# Design review: a minibinder for an endonuclease

The target was an endonuclease.

Target sequence: MENWEDLVKGGAYSCEAQTAWMHSLRPKTAYIEFVFNQGDKKHRLFDLLAHHESTRTVGVKPGNGYGNTRDKAVKHRFAYDRDIVDAIEELGAFFPDIKSKNQWTQLGDVDVVFLDKRGRTLGATVTHERMIVVPSD

Starting binder sequence: MRYRVFFAGDDQILPLPPDPEEITEEEAERDRERELRRDRDRDEGRRRLTLRDPDDGKIYRYTVEVKAAQ

Here is the predicted structure of the unmutated complex.
Amino acid sequence: MENWEDLVKGGAYSCEAQTAWMHSLRPKTAYIEFVFNQGDKKHRLFDLLAHHESTRTVGVKPGNGYGNTRDKAVKHRFAYDRDIVDAIEELGAFFPDIKSKNQWTQLGDVDVVFLDKRGRTLGATVTHERMIVVPSD
Amino acid sequence: MRYRVFFAGDDQILPLPPDPEEITEEEAERDRERELRRDRDRDEGRRRLTLRDPDDGKIYRYTVEVKAAQ
Repeated sequence: MENWEDLVKGGAYSCEAQTAWMHSLRPKTAYIEFVFNQGDKKHRLFDLLAHHESTRTVGVKPGNGYGNTRDKAVKHRFAYDRDIVDAIEELGAFFPDIKSKNQWTQLGDVDVVFLDKRGRTLGATVTHERMIVVPSD
Repeated sequence: MRYRVFFAGDDQILPLPPDPEEITEEEAERDRERELRRDRDRDEGRRRLTLRDPDDGKIYRYTVEVKAAQ
């Protein structure tokens, strides 16, 4: 299987590359946290996840991820579940390809944080910058 | 905090430089609005990034060199 970094080096910061990055985090991911930077109360993500009884919300609280500093940001933490990953893919991944004139995918102004079982960050997005952040270790 | 960053459309993994500037929430909001207006075709040279460090909750501005990415 091709390394996600190899896909990025090919200029394919496409849905495929973003998805490969997300899958590379799977062995250690215990939680996925969505940071709704606009505090959305309605969002297609919620609609997609409502049909999956195995999807478990761990917590909902105000606060920022790595990028947004607005007071209205709200974090939704879920236990890791493949249905959540599938929902991200259905929404068009984290951010559009650089050549797209669209600012957002259907995910919108939402940052995503992948966390291990101790709550440490495995990787995160800063969606408005079309950026992925990973720990150096 | 030690991170690597990847930008859509660049094929370079960049380490964050060591001495970021701590900024206020107001400054970070202005940086975000500037980034939303930025021309995404190409922005050669120094690029400013704003990240919140989850360990201390403070907001840092980094300057990274983009033109080395090809």

All structures and mutation outcomes described here were computed predictions rather than measurements.

## Round 1: F7N/R32Q

F7N/R32Q was predicted to make the binder bind the target worse. In the starting design, F7 on the binder's first strand lay against target M131. Binder R32, on the helix, formed a salt bridge with target D109 and both packed against and hydrogen-bonded to H128, though it sat near the target's positive R70.

The variant could not be placed reliably, so its contacts were unknown. Removing an aromatic ring or a positive charge could each have been costly, and the pairing did not separate them. The starting design remained the running best.

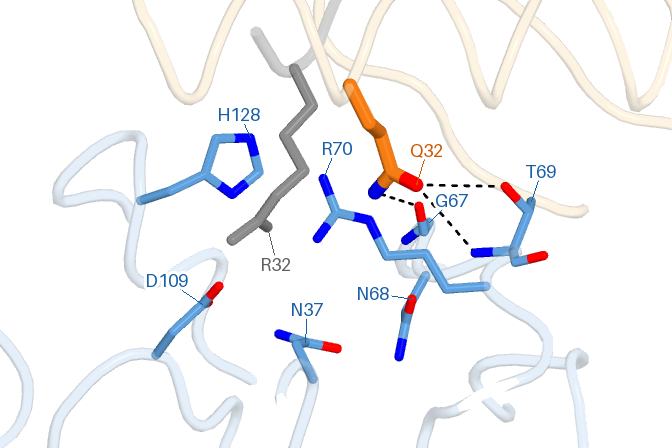
R32Q near target R70, D109 and H128, with the old side chain in gray, the new one in orange and target residues in blue. Throughout, dashed lines are the polar contacts of just the one model drawn; the discussion ignores those that don't recur across predictions.

## Round 2: R32D

In the R32D variant, the binder's predicted hold on the target was weaker. Again no dependable bound arrangement emerged. Aspartate might have suited target R70, but it is short and carries the same charge as target D109. Arginine's links to target D109 and H128 were probably worth more than any relief from repulsion, and R32 stayed.

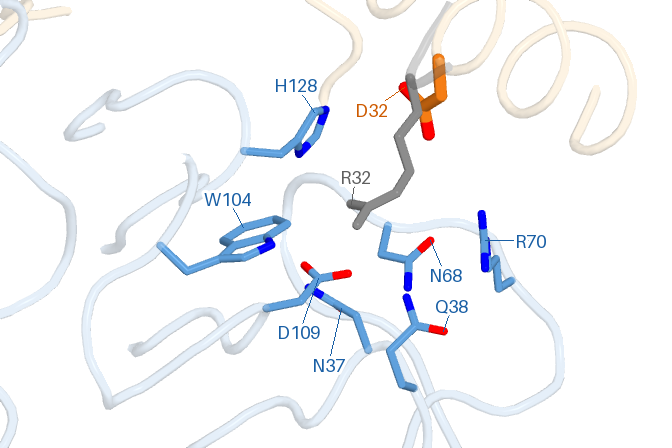
R32D, with the variant laid onto the earlier design's pose, near target R70, D109 and H128.

## Round 3: M1K/L49I

With M1K/L49I, predicted affinity for the target improved greatly. Neither methionine nor lysine at binder position 1 made a lasting target contact. On the binder's second strand, L49 had touched target M131, while I49 reached both E129 and M131. Binder V5 and L51 also gained packing against target V133, although binder F6 lost a backbone hydrogen bond to target Y13.

Isoleucine branches close to the backbone and favors strands, so it may have seated this region better. That made L49I the likelier contributor, but it was never tested alone. Both mutations were carried forward.

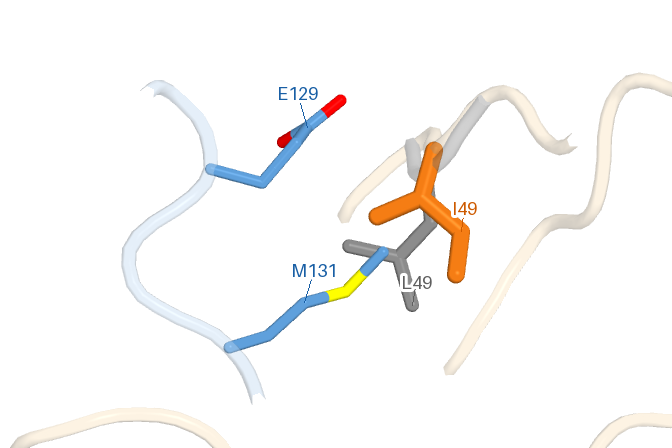
L49I beside target E129 and M131.

## Round 4: D10S

By the model's reckoning, the D10S variant was a stronger binder than the running best. D10, in a binder loop, had only grazed target V8 and G11. Serine kept those faint contacts and also brushed target Y13, too little change to explain the gain. A small, neutral residue may have been easier to accommodate beside this uncharged patch. D10S was kept.

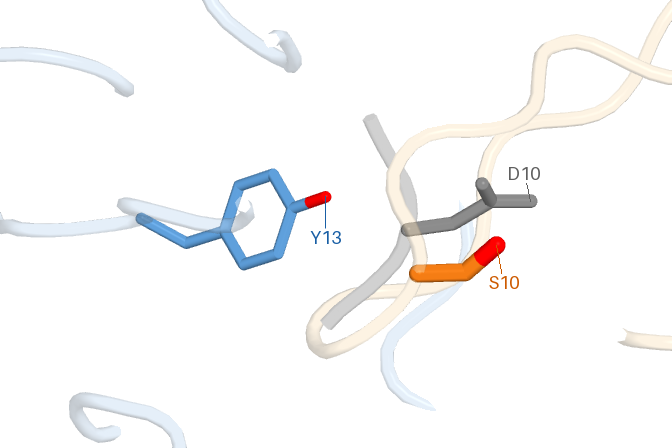
D10S beside target Y13.

## Round 5: I13E

Upon I13E, the complex was predicted to form far less readily. The binder's loop residue I13 had rested against target E5, and glutamate put a second negative charge close to that acid. Exchanging nonpolar packing for repulsion was the probable cause of the large drop. The mutation was discarded.

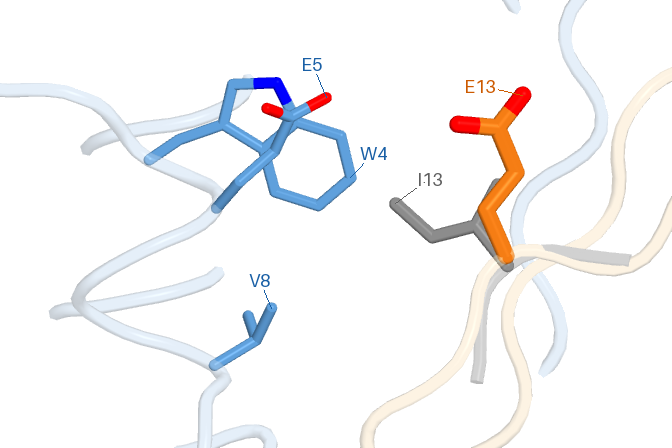
I13E near target W4, E5 and V8.

## Round 6: Y3H

For Y3H, the direction of predicted binding was downward. Y3, on the binder's first strand, had packed against target Y66, V133 and P135. Histidine retained these partners, added target V134 and hydrogen-bonded to Y66, but binder V5 lost its contact with target V133.

The added contacts did not account for a decline. A smaller, more polar ring may have covered this largely hydrophobic surface less well. Y3 was retained.

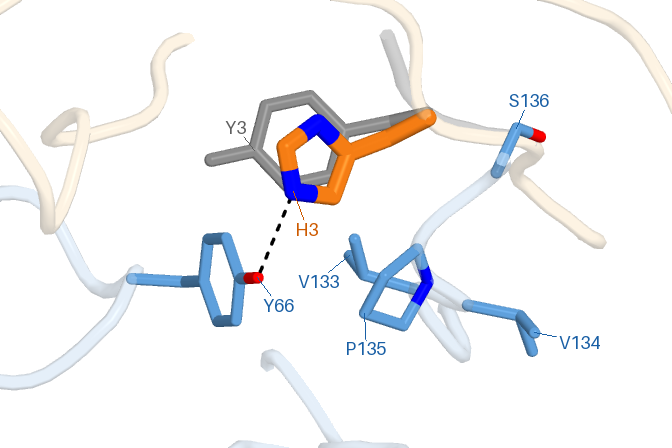
Y3H among target Y66, V133, V134 and P135.

## Round 7: R52P

R52P made the design bind the target far worse in the prediction. R52, on the binder's second strand, had shared a backbone hydrogen bond with target Y66, packed against N64 and hydrogen-bonded to N68. Proline offered only packing against Y66. Binder P54 lost target Y66 and binder I49 lost target E129, while binder F6 and R40 picked up contacts elsewhere.

Proline lacks a backbone amide hydrogen and fits strands poorly, so it probably disrupted the pairing with this target loop. It was not kept.

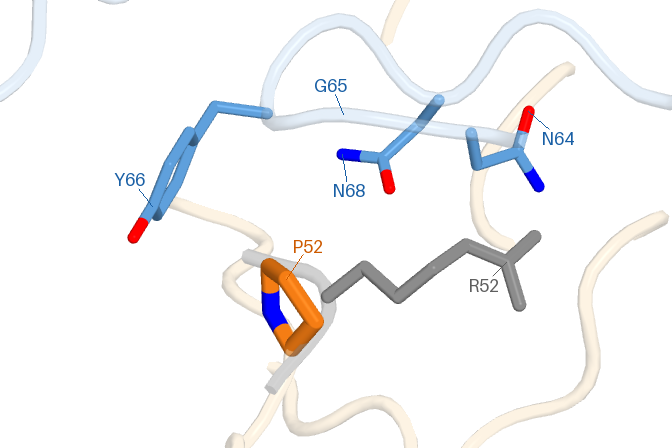
R52P beside target N64, G65, Y66 and N68.

## Round 8: A8F/A28Q

In the A8F/A28Q variant, the binder's modelled grip on the target was weaker. Binder A8 had packed against target Y13 and R130 and shared a backbone hydrogen bond with R130. Phenylalanine preserved all of this and extended to target S14, Q18 and F95. On the binder's helix, Q28 kept alanine's contact with target N68 and added a hydrogen bond to it.

The contacts alone did not explain the loss. Crowding at position 8 was possible, but neither mutation was isolated. Both were dropped.

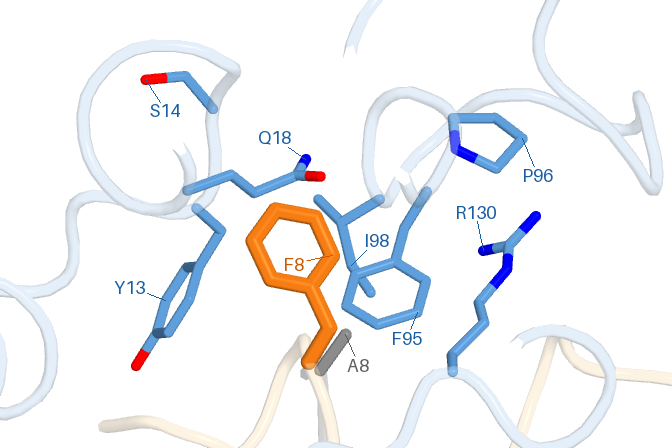
A8F among target Y13, S14, Q18, F95 and R130.

## Round 9: D43I

With D43I, computed affinity for the target improved. D43, in a binder loop, had scarcely reached target I98, whereas isoleucine packed against it. Binder F6 also gained contact with target L7. A hydrocarbon side chain can cover another without the cost of stripping water from a charge, which likely explained the benefit. D43I joined M1K, D10S and L49I in the running best.

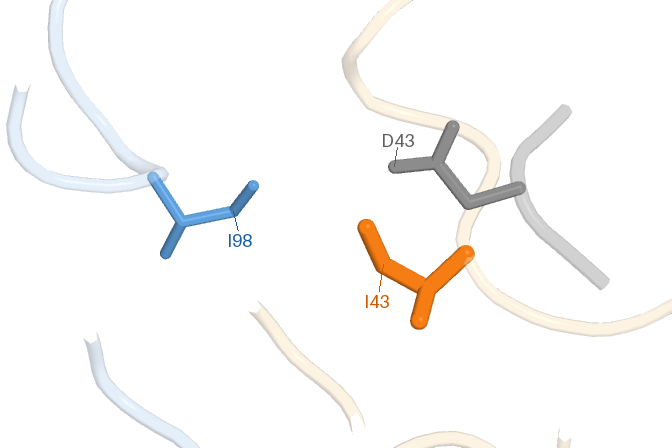
D43I beside target I98.

## Round 10: I13T

The model rated the I13T variant about as good a binder as the running best. Binder I13 by now lay against target W4 and V8, and threonine kept only the W4 contact. Threonine is branched like isoleucine and uncharged. Its tolerance suggested that the trouble with I13E had come more from glutamate's charge or shape than from losing isoleucine. I13 stayed in place.

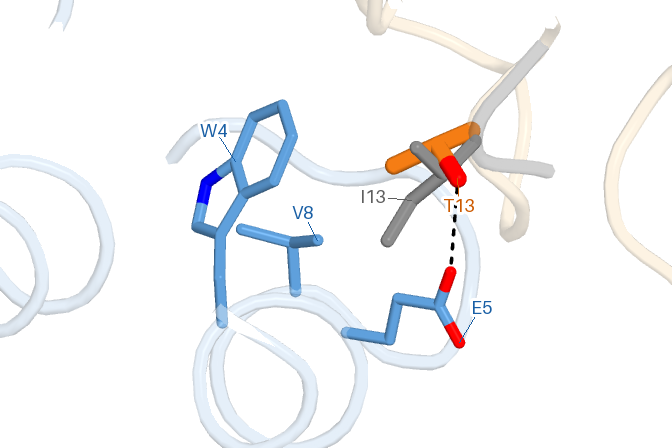
I13T near target W4, E5 and V8.

## Round 11: E26R

After E26R, the complex was expected to form about as readily as before. E26, on the binder's helix, had packed against target R70 and formed a salt bridge with it, while arginine found no stable partner on the target. The bridge therefore appeared dispensable, as surface ion pairs competing with water often are. The running best was unchanged.

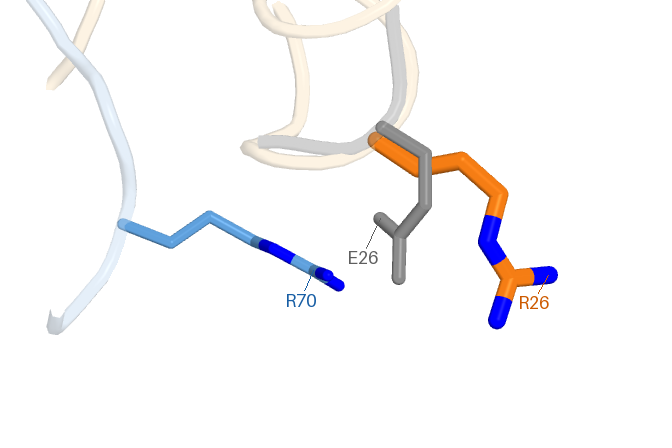
E26R near target R70.

## Round 12: L51F

L51F moved predicted binding downward. L51, on the binder's second strand, had packed against target V133. Phenylalanine kept that contact and also reached target Y66, so no lost contact explained the result. The larger, rigid ring may have fitted the space less comfortably than leucine, which was retained.

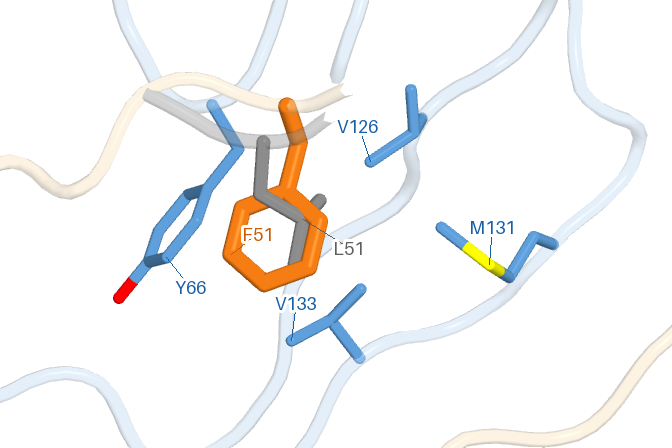
L51F among target Y66, V126, M131 and V133.

## Round 13: R40A

R40A made essentially no difference to how well the design was predicted to bind. The binder's loop residue R40 had hydrogen-bonded to the backbone of target N102 and packed against Q103 and R130, placing its charge close to that of R130. Alanine only skimmed target I98 and R130.

Lost contacts and relieved repulsion may have cancelled, or the arginine may have contributed little to begin with. The mutation was not carried forward.

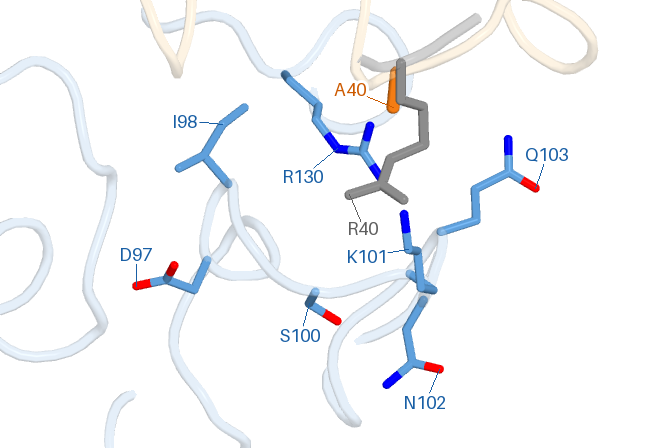
R40A near target I98, N102, Q103 and R130.

## Round 14: T50H

In the T50H variant, the binder's computed hold on the target was weaker. T50, on the binder's second strand, had made glancing contact with target Y66 and E129, and histidine was similarly peripheral at Y66 and G67.

Elsewhere, binder F6 exchanged target L7 for I132, and binder A8 gained packing against target R130. Binder I13 lost target V8, and binder E26 lost its salt bridge. These shifts gave no clear cause, though threonine's preference for strands may have mattered. T50 was kept.

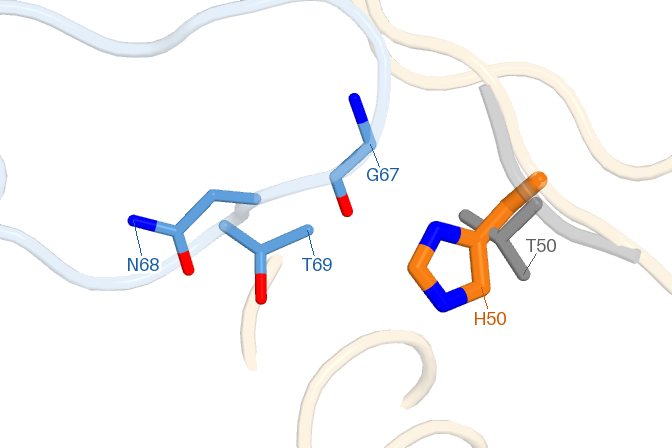
T50H near target G67, N68 and T69.

## Round 15: A8R/I49H

With A8R/I49H, predicted affinity for the target worsened sharply. Binder R8 kept alanine's packing against target Y13 and its backbone bond with R130. It added packing against target F95, D97, I98 and R130 and hydrogen bonds to the P96 and D97 backbone, but brought a positive charge beside R130. Binder H49 retained isoleucine's partners, target E129 and M131, and hydrogen-bonded to E129. Binder F6, E26 and R32 lost interactions with target L7, R70 and T69, respectively.

Bulk or repulsion at position 8, or a polar ring against target M131, could each have been responsible. Neither mutation was retained.

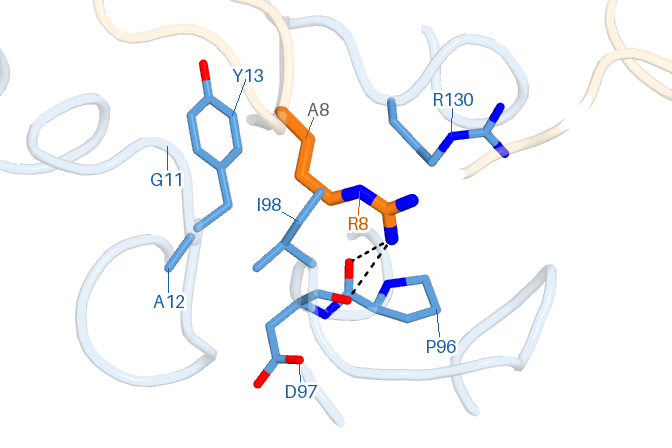
A8R among target Y13, P96, D97, I98 and R130.

## Round 16: F7Q

By the model's estimate, the F7Q variant was a weaker binder than the running best. Glutamine still touched target M131, as phenylalanine had, and added hydrogen bonds to the backbone of target E129 and R130. Its neighbors shifted: binder V5 lost target V133, binder F6 traded target L7 and V8 for I132 and V134, and binder A8 gained packing against target R130.

Aromatic rings pair well with methionine, and the new hydrogen bonds apparently did not make up for the altered packing. The earlier F7N/R32Q result was consistent with this reading. F7 stayed.

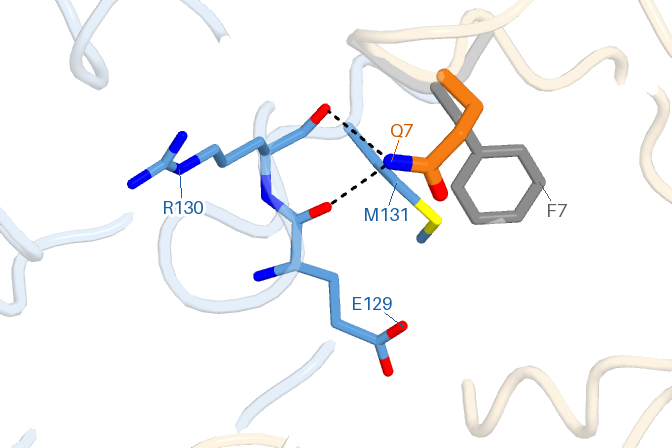
F7Q beside target E129, R130 and M131.

## Round 17: G9T

Upon G9T, the modelled complex formed far less readily. G9, in a binder loop, had shared a backbone hydrogen bond with target G11. Threonine lost it and merely brushed target I98. Binder R32 and I49 also lost packing against target T69 and E129, respectively, despite new contacts at binder A8 and L36.

Glycine can adopt backbone angles that threonine resists, so the loop probably could no longer take the shape needed to meet target G11. The mutation was discarded.

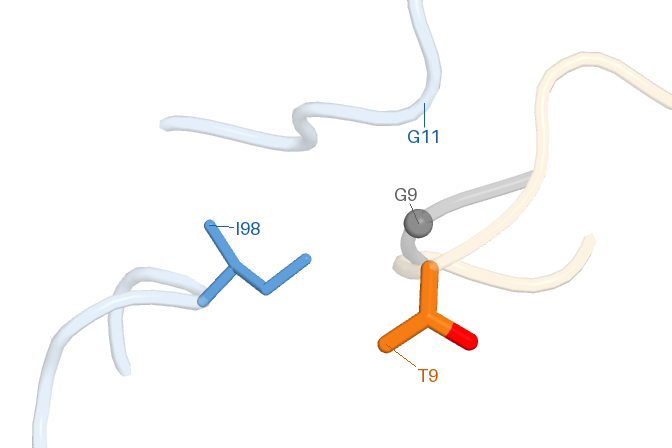
G9T near target G11 and I98.

## Round 18: R32V

For R32V, predicted binding went down. Binder R32 had packed against target T69 and H128, hydrogen-bonded to H128 and formed a salt bridge with D109. Valine kept only the H128 packing, and the bridge between binder E26 and target R70 also disappeared.

Like the glutamine and aspartate tried earlier, valine lacks arginine's reach and positive charge, which this site seemed to favor. R32 was retained.

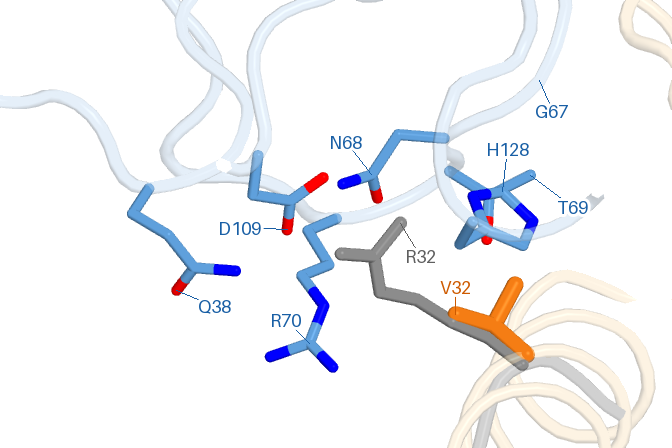
R32V near target T69, R70, D109 and H128.

## The best design and what the target favors

The best design overall was M1K/D10S/D43I/L49I. It was predicted to bind far better than the start, and its interface was modelled with confidence.

Final binder sequence: KRYRVFFAGSDQILPLPPDPEEITEEEAERDRERELRRDRDRIEGRRRITLRDPDDGKIYRYTVEVKAAQ

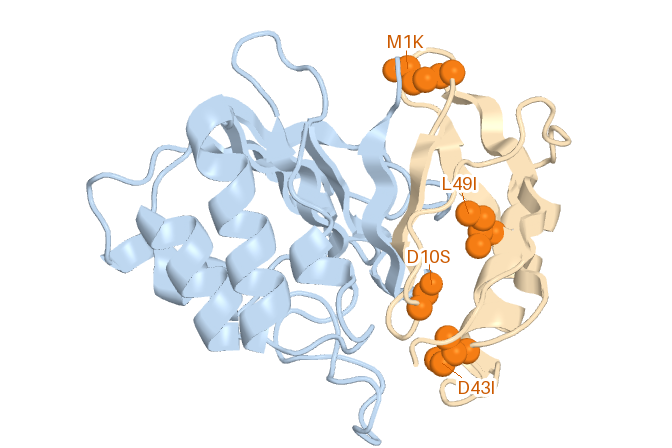
The whole final complex, with the target in pale blue, the binder in pale orange and the M1K/D10S/D43I/L49I side chains as orange spheres.

The predictions favored an interface built on backbone pairing and hydrophobic packing. Binder R2, R4, F6 and A8 paired with the backbone of target S136, V134, I132 and R130, while binder G9 and R52 bonded to target G11 and Y66. Around target M131 and V133, the preferred binder had aromatic Y3 and F7 alongside aliphatic V5, I49 and L51, with strand-friendly threonine at 50. Beyond that core, the predictions favored arginine at binder position 32 for target D109 and H128, a hydrophobic residue at 43 for target I98, and small, neutral serine at 10. Binder positions 26 and 40 tolerated the changes tried, and 13 accepted threonine.

The predictions argued most strongly against proline at binder position 52, threonine in place of G9, and an acid at 13 beside target E5. Large residues at binder position 8 and histidine at 49 were also suspect, though tested only in paired mutations. Extra bulk at 51 and more polar residues at 3 and 7 added contacts yet lowered predicted binding, so the fit and chemistry of a side chain appeared to matter more than how much of the target it touched.